Biochemist: What surface does this nanobody cover on the Psychromonas RNA 2',3'-cyclic phosphodiesterase? Here are the starting sequences.

Target: MTKRLFLGIALDKQQTQQLSKLQANFDSAVRLVPAANLHMTLLFLGLIDDKTQQQLEEQISLMDKPKFNLSLDKLDHWAKPKILCLTGQIDDPALLKLAKNCSALSTQFKLYKDENPFTPHITLARKAKYLPENMSTSVDIQPLLLTPKTLHLFHSQSTIEGVKYQILRSWNLE

Nanobody: QVQLQESGGGLVQPGGSLRLSCAASGTISDDDDLGWYRQAPGKERELVASIYLDRYTYYAESVEGRFTISRDNVKNTLYLQMNSLKPEDTAMYYCRDFDTESWGQGTQVTVSS

This is the structural model for those sequences.
Amino acid sequence: MTKRLFLGIALDKQQTQQLSKLQANFDSAVRLVPAANLHMTLLFLGLIDDKTQQQLEEQISLMDKPKFNLSLDKLDHWAKPKILCLTGQIDDPALLKLAKNCSALSTQFKLYKDENPFTPHITLARKAKYLPENMSTSVDIQPLLLTPKTLHLFHSQSTIEGVKYQILRSWNLE
Amino acid sequence: QVQLQESGGGLVQPGGSLRLSCAASGTISDDDDLGWYRQAPGKERELVASIYLDRYTYYAESVEGRFTISRDNVKNTLYLQMNSLKPEDTAMYYCRDFDTESWGQGTQVTVSS
Repeated sequence: MTKRLFLGIALDKQQTQQLSKLQANFDSAVRLVPAANLHMTLLFLGLIDDKTQQQLEEQISLMDKPKFNLSLDKLDHWAKPKILCLTGQIDDPALLKLAKNCSALSTQFKLYKDENPFTPHITLARKAKYLPENMSTSVDIQPLLLTPKTLHLFHSQSTIEGVKYQILRSWNLE
Repeated sequence: QVQLQESGGGLVQPGGSLRLSCAASGTISDDDDLGWYRQAPGKERELVASIYLDRYTYYAESVEGRFTISRDNVKNTLYLQMNSLKPEDTAMYYCRDFDTESWGQGTQVTVSS
């Protein structure tokens, strides 16, 4: 049996509330990401069986998992996946190191490949055909500050009510 | 409920190419995980390729570099471009939506010298 898994960063209540306020400015035509699903993905693992999951967890436990700081301050539209997302520049070398270590897992286990380079982001809405013109220049984007303490292994579960994420295991960022 | 229909199979010589299509008869969410499986005679059905969010792709080692999975969300269609085909690629190919757990009926690909 396989599960759709990814490594990611969860948001706290204050961060989630900040993003929910931003989402309230979006057109009703887009599909908002539910508050419970807001997150930042570090590595998409794909469809993983139980044996491979155990091996991945062992390697994640052994790899360096540095703490990092990240400011997400740009509302962006990615046309191919049709999403609205919050992005930012990577200024902290610790995040680059963490992303590199995650990429090494992907190579070692021949996992799903991201066709785009790693770009830190939080998806806010889907089915977005374009960035609304009034939103790109006139929306006051308060930077979202991320200083997470924990890395999570998420199970992405499709349900009749939509996708739900379950944390399967967590590690401290050091 | 989503119904999936594969097409594009056929007989091809080694080294040839085929493009499989999978049309959906309902709404497929943009964030569904979609894939192609194949089953050769006397073997178990195996995952060949999958795509998630038009961004994350997986390929079985036996087809990597030769097959390309893609999705057209306007046409609601999943594709598998198969290049440099080999006799061991001979199988019934099935489209799958992992999120609805739907399967197609399959399309036969035969690679014969």

Structural biologist: It covers several strands and their neighbouring loops. There the target presents basic R4, R31, K80 and R126, nonpolar F44 and L47, and a loop running through Y112, K113, D114 and E115. Numbering is sequential along each chain, with no antibody scheme. Every structure and outcome here is computed rather than measured.

Biochemist: The first candidate is D33→P, in the binder's CDR1. What does the aspartate touch?

Structural biologist: It rests against target L47 and hydrogen-bonds to Y112. With proline, predicted binding is much weaker, and no reliable pose emerges. Proline cannot make that side-chain bond and may also distort the loop.

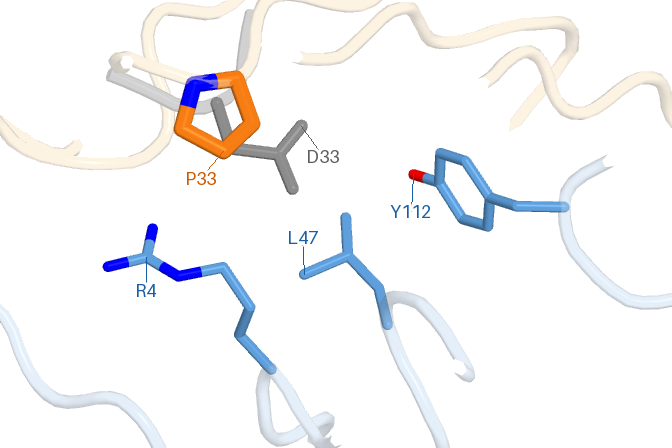
D33→P near target R4, L47 and Y112, with the old side chain gray, the new one orange and target residues blue. Throughout, dashed lines are the polar contacts of just the one model drawn; a bond that most other predictions lack is treated as absent in the text.

Biochemist: What about D33→W/Y52→L?

Structural biologist: Besides D33, this replaces a CDR2 tyrosine lying against target R4 and F44. The pair is predicted to destabilize the complex greatly, leaving its arrangement uncertain. Added bulk at 33 or the missing ring at 52 could be responsible.

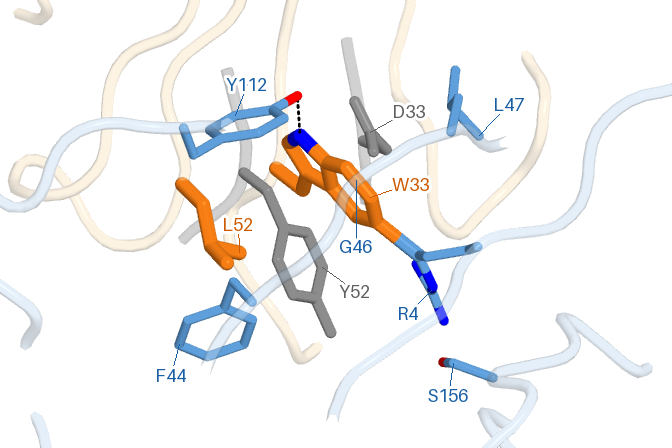
D33→W/Y52→L with target R4, F44, L47 and Y112.

Biochemist: And L53→S, also in CDR2?

Structural biologist: The leucine only grazes target P81 and R126. The modelled interaction gets weaker. Serine finds no lasting partner, and although binder D33 gains a salt bridge to R4 and Y52 meets G46, both D33 and S50 lose their hydrogen bonds to target Y112. Leucine may help position its neighbours.

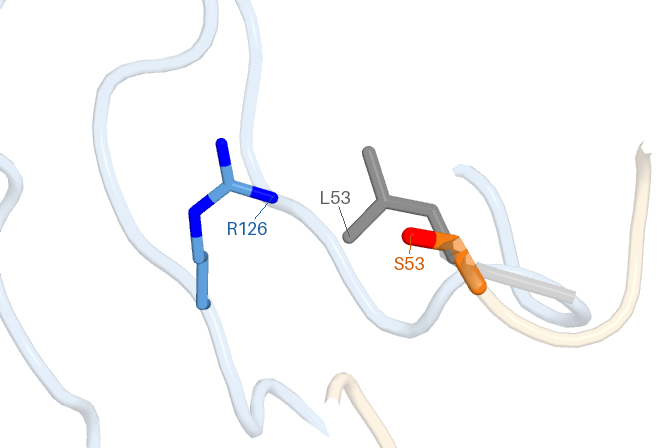
L53→S beside target R126.

Biochemist: How does T57→Y fare?

Structural biologist: This CDR2 threonine makes a backbone-to-backbone hydrogen bond with target K113 and leans on E115. Predicted binding is stronger, so the candidate becomes the running best. Tyrosine has the same partners, which leaves the gain unexplained, though a broad ring might cover the loop better.

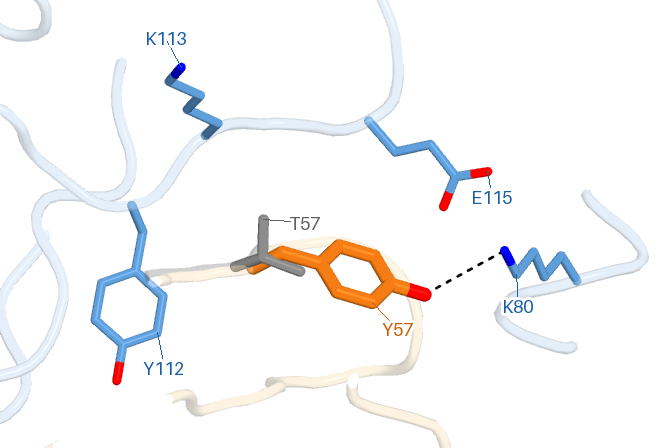
T57→Y with target K80, Y112, K113 and E115.

Biochemist: Suppose that position then takes Y57→I.

Structural biologist: That replaces the tyrosine touching target K113 and E115, and the candidate is predicted to bind more weakly. The K113 backbone bond survives, but contact with E115 goes. Binder D33 also loses L47 and Y112, and R55 loses its backbone bond to E115. New contacts with target K80 and K82 apparently cannot compensate.

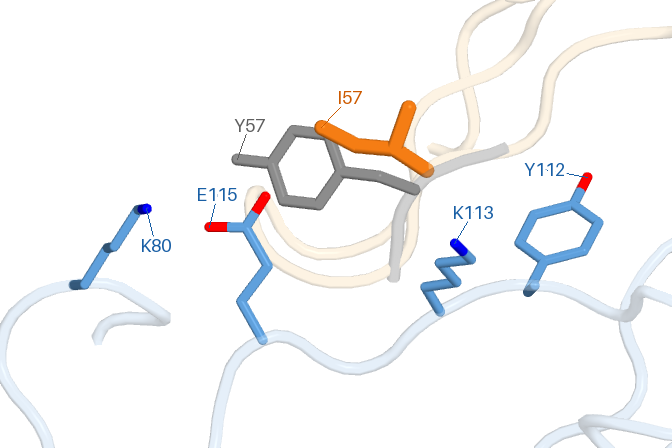
Y57→I with target K80, Y112, K113 and E115.

Biochemist: And Y57→L?

Structural biologist: Against the same tyrosine, with its K113 and E115 contacts, predicted binding is weaker. Leucine also keeps only the backbone bond, while binder D33 and S50 lose their hydrogen bonds to target Y112. Hydrophobicity alone seems insufficient, so Y57 stays.

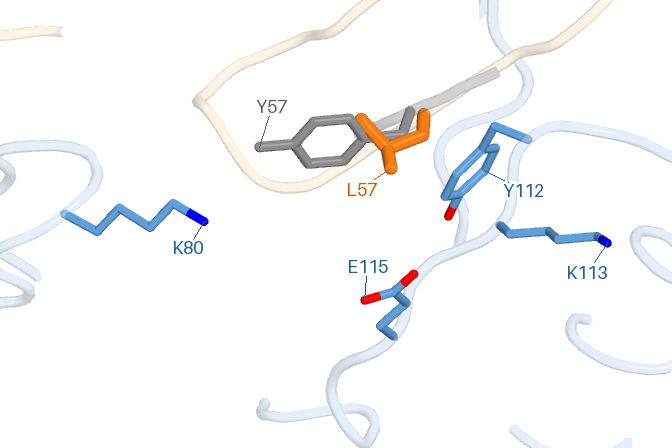
Y57→L with target K80, Y112, K113 and E115.

Biochemist: What does Y52→Q do?

Structural biologist: It removes the ring seated against target R4 and F44. The modelled interaction gets far weaker, with no dependable pose. An aromatic face suits both arginine and phenylalanine, and a flexible amide probably cannot replace it. This time the loss belongs to position 52 alone.

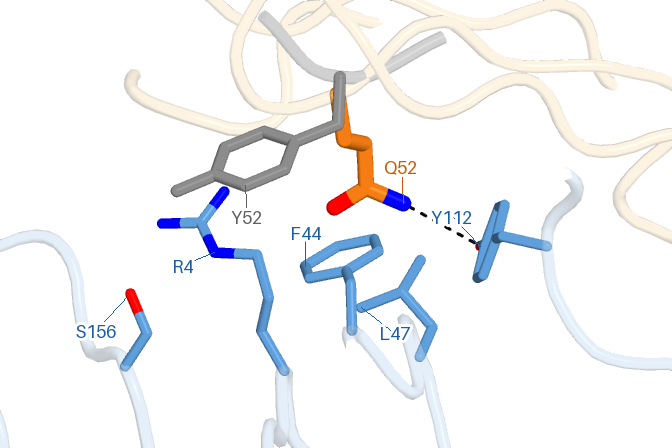
Y52→Q with target R4, F44, L47 and Y112.

Biochemist: Take D31→P/D33→E, both in CDR1.

Structural biologist: Binder D31 forms a salt bridge with target R31, while D33 touches L47 and Y112. The pair is predicted to stabilize the complex and becomes the running best. E33 bridges to R4 while bonding to and resting against Y112. P31 has no consistent contact, but binder D32 takes over the R31 bridge. Glutamate's extra reach may help, though neither substitution is isolated.

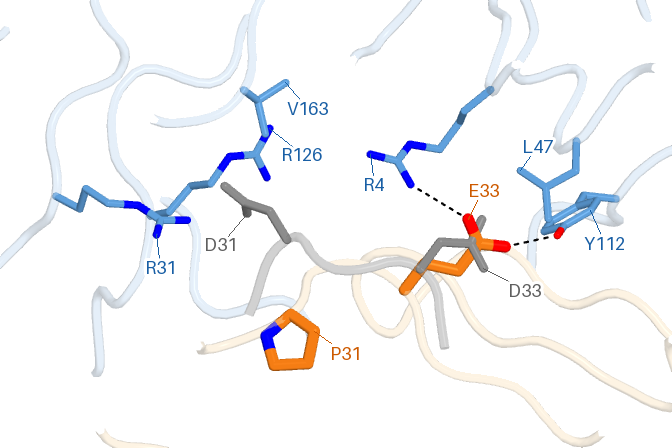
D31→P/D33→E with target R4, R31, L47, Y112 and R126.

Biochemist: How about Y57→F/D99→R?

Structural biologist: In the running best, Y57 also hydrogen-bonds to target K80, and D99 in CDR3 bridges to R4 and bonds to S158. This candidate is predicted to bind more weakly. F57 keeps K113 and E115 but lacks the hydroxyl for K80. R99 merely touches S158, and binder D32 loses its R31 bridge. Either the missing hydroxyl or positive charge near R4 could matter.

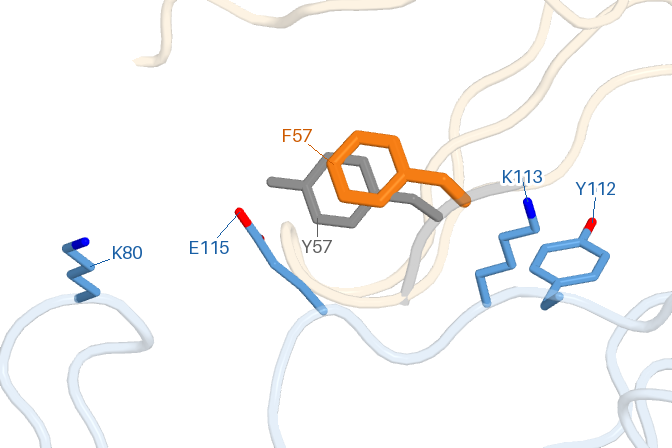
Y57→F with target K80, Y112, K113 and E115.

Biochemist: What happens with F98→I?

Structural biologist: This CDR3 phenylalanine sits against target L47. The modelled interaction gets stronger, and I98 is carried forward. Isoleucine touches the same leucine, so any advantage may lie in how its compact shape fits.

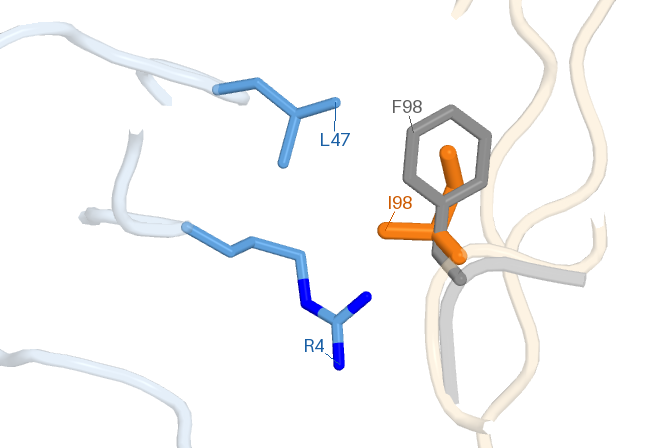
F98→I with target R4 and L47.

Biochemist: And I98→L?

Structural biologist: That exchanges the isoleucine against target L47 for its isomer. Predicted binding is weaker. Leucine still touches L47, so the contacts offer no explanation. Branching close to the backbone, which both leucine and phenylalanine lack, may suit this spot.

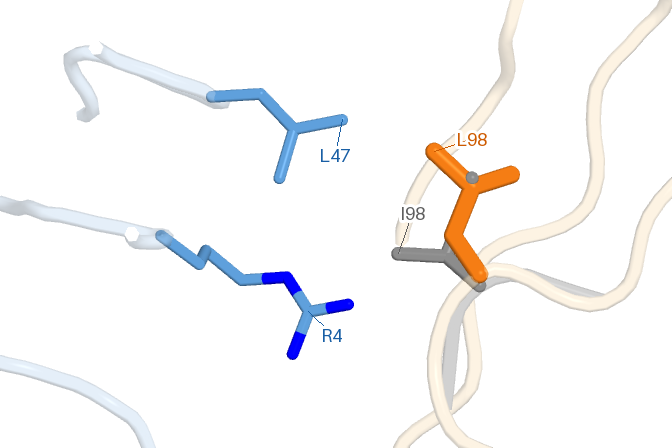
I98→L with target R4 and L47.

Biochemist: What of S50→F in CDR2?

Structural biologist: The serine lies against target Y112 and hydrogen-bonds to it. Phenylalanine is predicted to destabilize the complex severely, and the binder has no convincing placement. The substitution removes a hydroxyl and probably crowds a tight space.

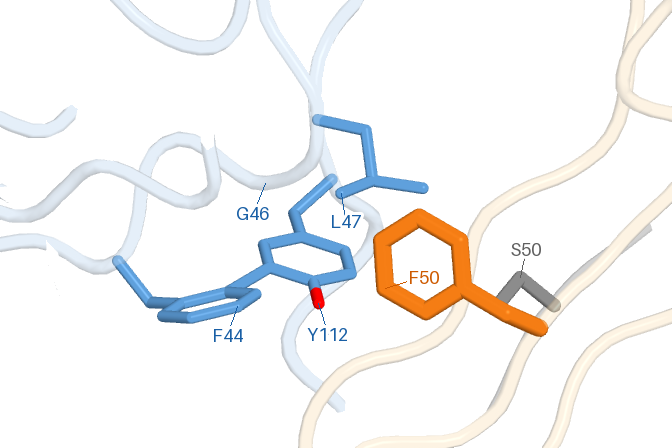
S50→F with target F44, G46, L47 and Y112.

Biochemist: Back in CDR1, consider E33→I.

Structural biologist: The glutamate bridges to target R4, bonds to Y112 and touches L47. The candidate is predicted to bind more weakly. Isoleucine nestles among R4, F44, L47 and Y112 but makes neither polar bond, and binder Y52 loses contact with R4. The site seems to value a carboxylate over extra nonpolar contact.

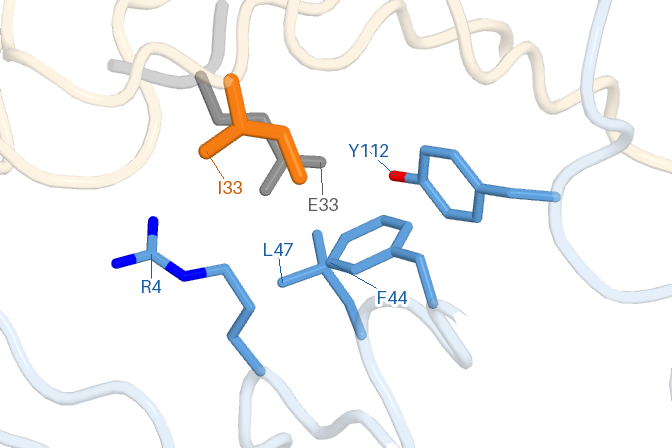
E33→I with target R4, F44, L47 and Y112.

Biochemist: And R55→H/D99→T?

Structural biologist: R55 in CDR2 has a salt bridge to target D114 and a backbone bond to E115, while D99 engages R4 and S158. Predicted binding is much weaker. Hydrogen bonds, from H55 to D114 and T99 to R4, replace both salt bridges. The E115 backbone bond and the S158 contacts vanish, and binder S50 sits less closely against Y112. The combined losses may explain it, but I cannot apportion them.

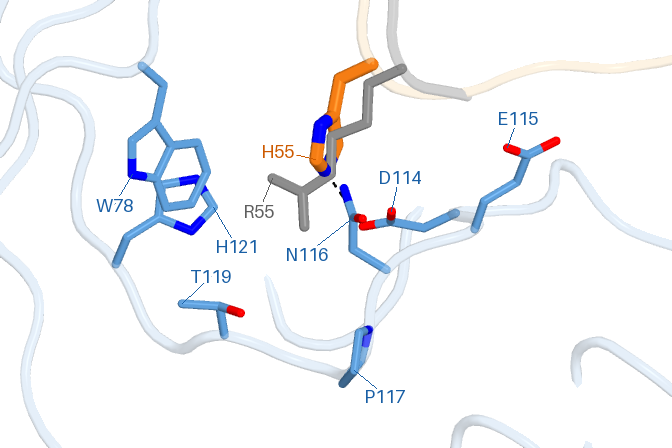
R55→H with target W78, D114, E115 and H121.

Biochemist: What about P31→E/R55→M?

Structural biologist: Binder P31 by now rests against target R126 and V163, and R55 holds D114 and E115. The candidate is predicted to bind more tightly and becomes the running best. E31 keeps the proline's contacts and bridges to both target R31 and R126. M55 gives up D114, touches P81 and preserves the E115 backbone bond. Binder Y57 regains its intermittent K80 bond, while S50 and Y56 lose some contact with Y112. An acid between two arginines is a plausible gain, but the credit stays with the pair.

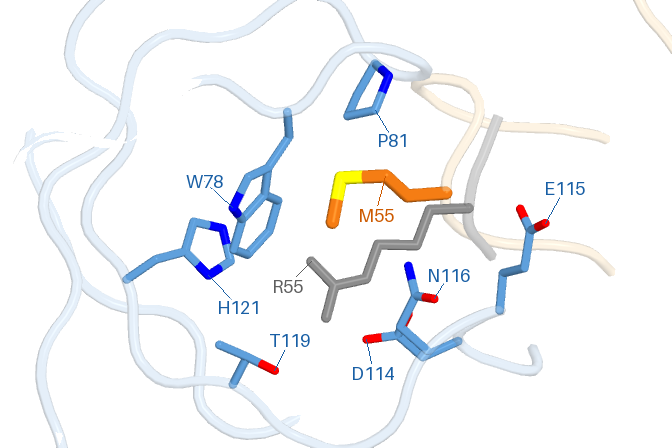
R55→M with target W78, P81, D114 and E115.

Biochemist: How does D99→S compare?

Structural biologist: The aspartate bridges to target R4 and touches S158. Predicted binding is essentially unchanged, and the running best keeps D99. Serine makes only a hydrogen bond to S158. The bridge therefore looks dispensable here, perhaps because binder E33 also pairs with R4.

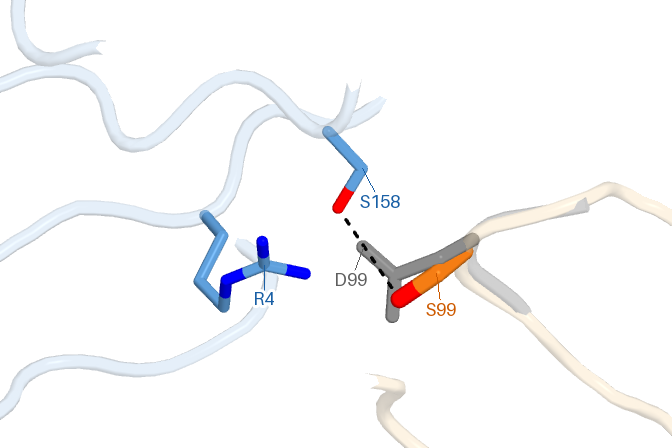
D99→S with target R4 and S158.

Biochemist: And Y56→A/Y57→D?

Structural biologist: In CDR2, Y56 lies against target F44 and D114, and Y57 engages K80, K113 and E115. The modelled interaction gets far weaker, with no trustworthy pose. Two rings disappear and an acid arrives near E115, any of which could contribute.

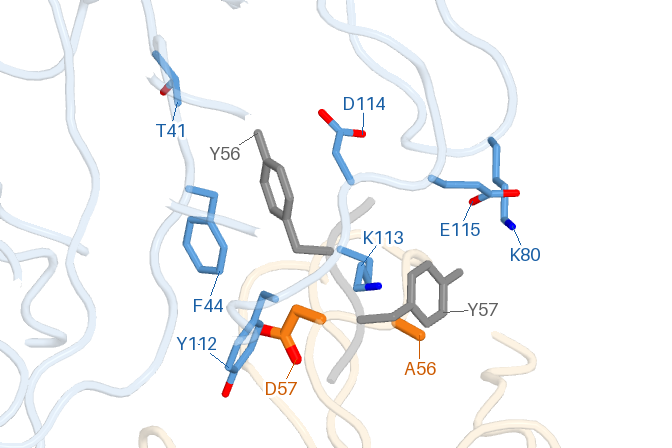
Y56→A/Y57→D laid onto the earlier design's pose, with target F44, K80, K113, D114 and E115.

Biochemist: Which design is best overall?

Structural biologist: The one carrying D31→E/D33→E/R55→M/T57→Y/F98→I relative to the start. Its predicted binding is much stronger, and its interface is modelled with confidence.

Final nanobody: QVQLQESGGGLVQPGGSLRLSCAASGTISDEDELGWYRQAPGKERELVASIYLDMYYYYAESVEGRFTISRDNVKNTLYLQMNSLKPEDTAMYYCRDIDTESWGQGTQVTVSS

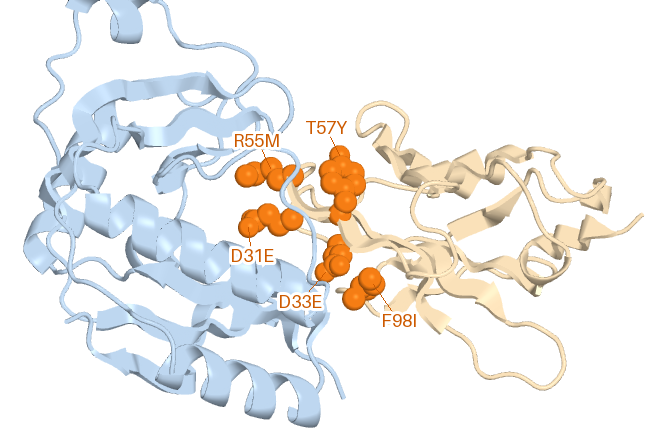
The whole final complex, with the target pale blue, the binder pale orange and side chains that differ from the start as orange spheres.

Biochemist: So what does this target want from a binder?

Structural biologist: The predictions favor acids in CDR1 facing the target's arginines: E33 for R4 and Y112, and E31 for R31 and R126, although both glutamates arrive in paired substitutions. In CDR2 they favor small, polar S50 beside target Y112, aromatic Y52 against R4 and F44, leucine over serine at 53, and tyrosine at 57, with backbone bonds to K113 and E115. Binder Y56 also covers F44, and framework E61 and E64 pair with target K110 and K113, but none of those three is varied alone. In CDR3, isoleucine at 98 is preferred against target L47.

The salt bridges from binder positions 55 and 99 appear optional, since methionine and serine respectively are accommodated. The predictions argue against proline or isoleucine at 33, bulk at 50, losing the ring at 52, aliphatic side chains at 57, and leucine at 98.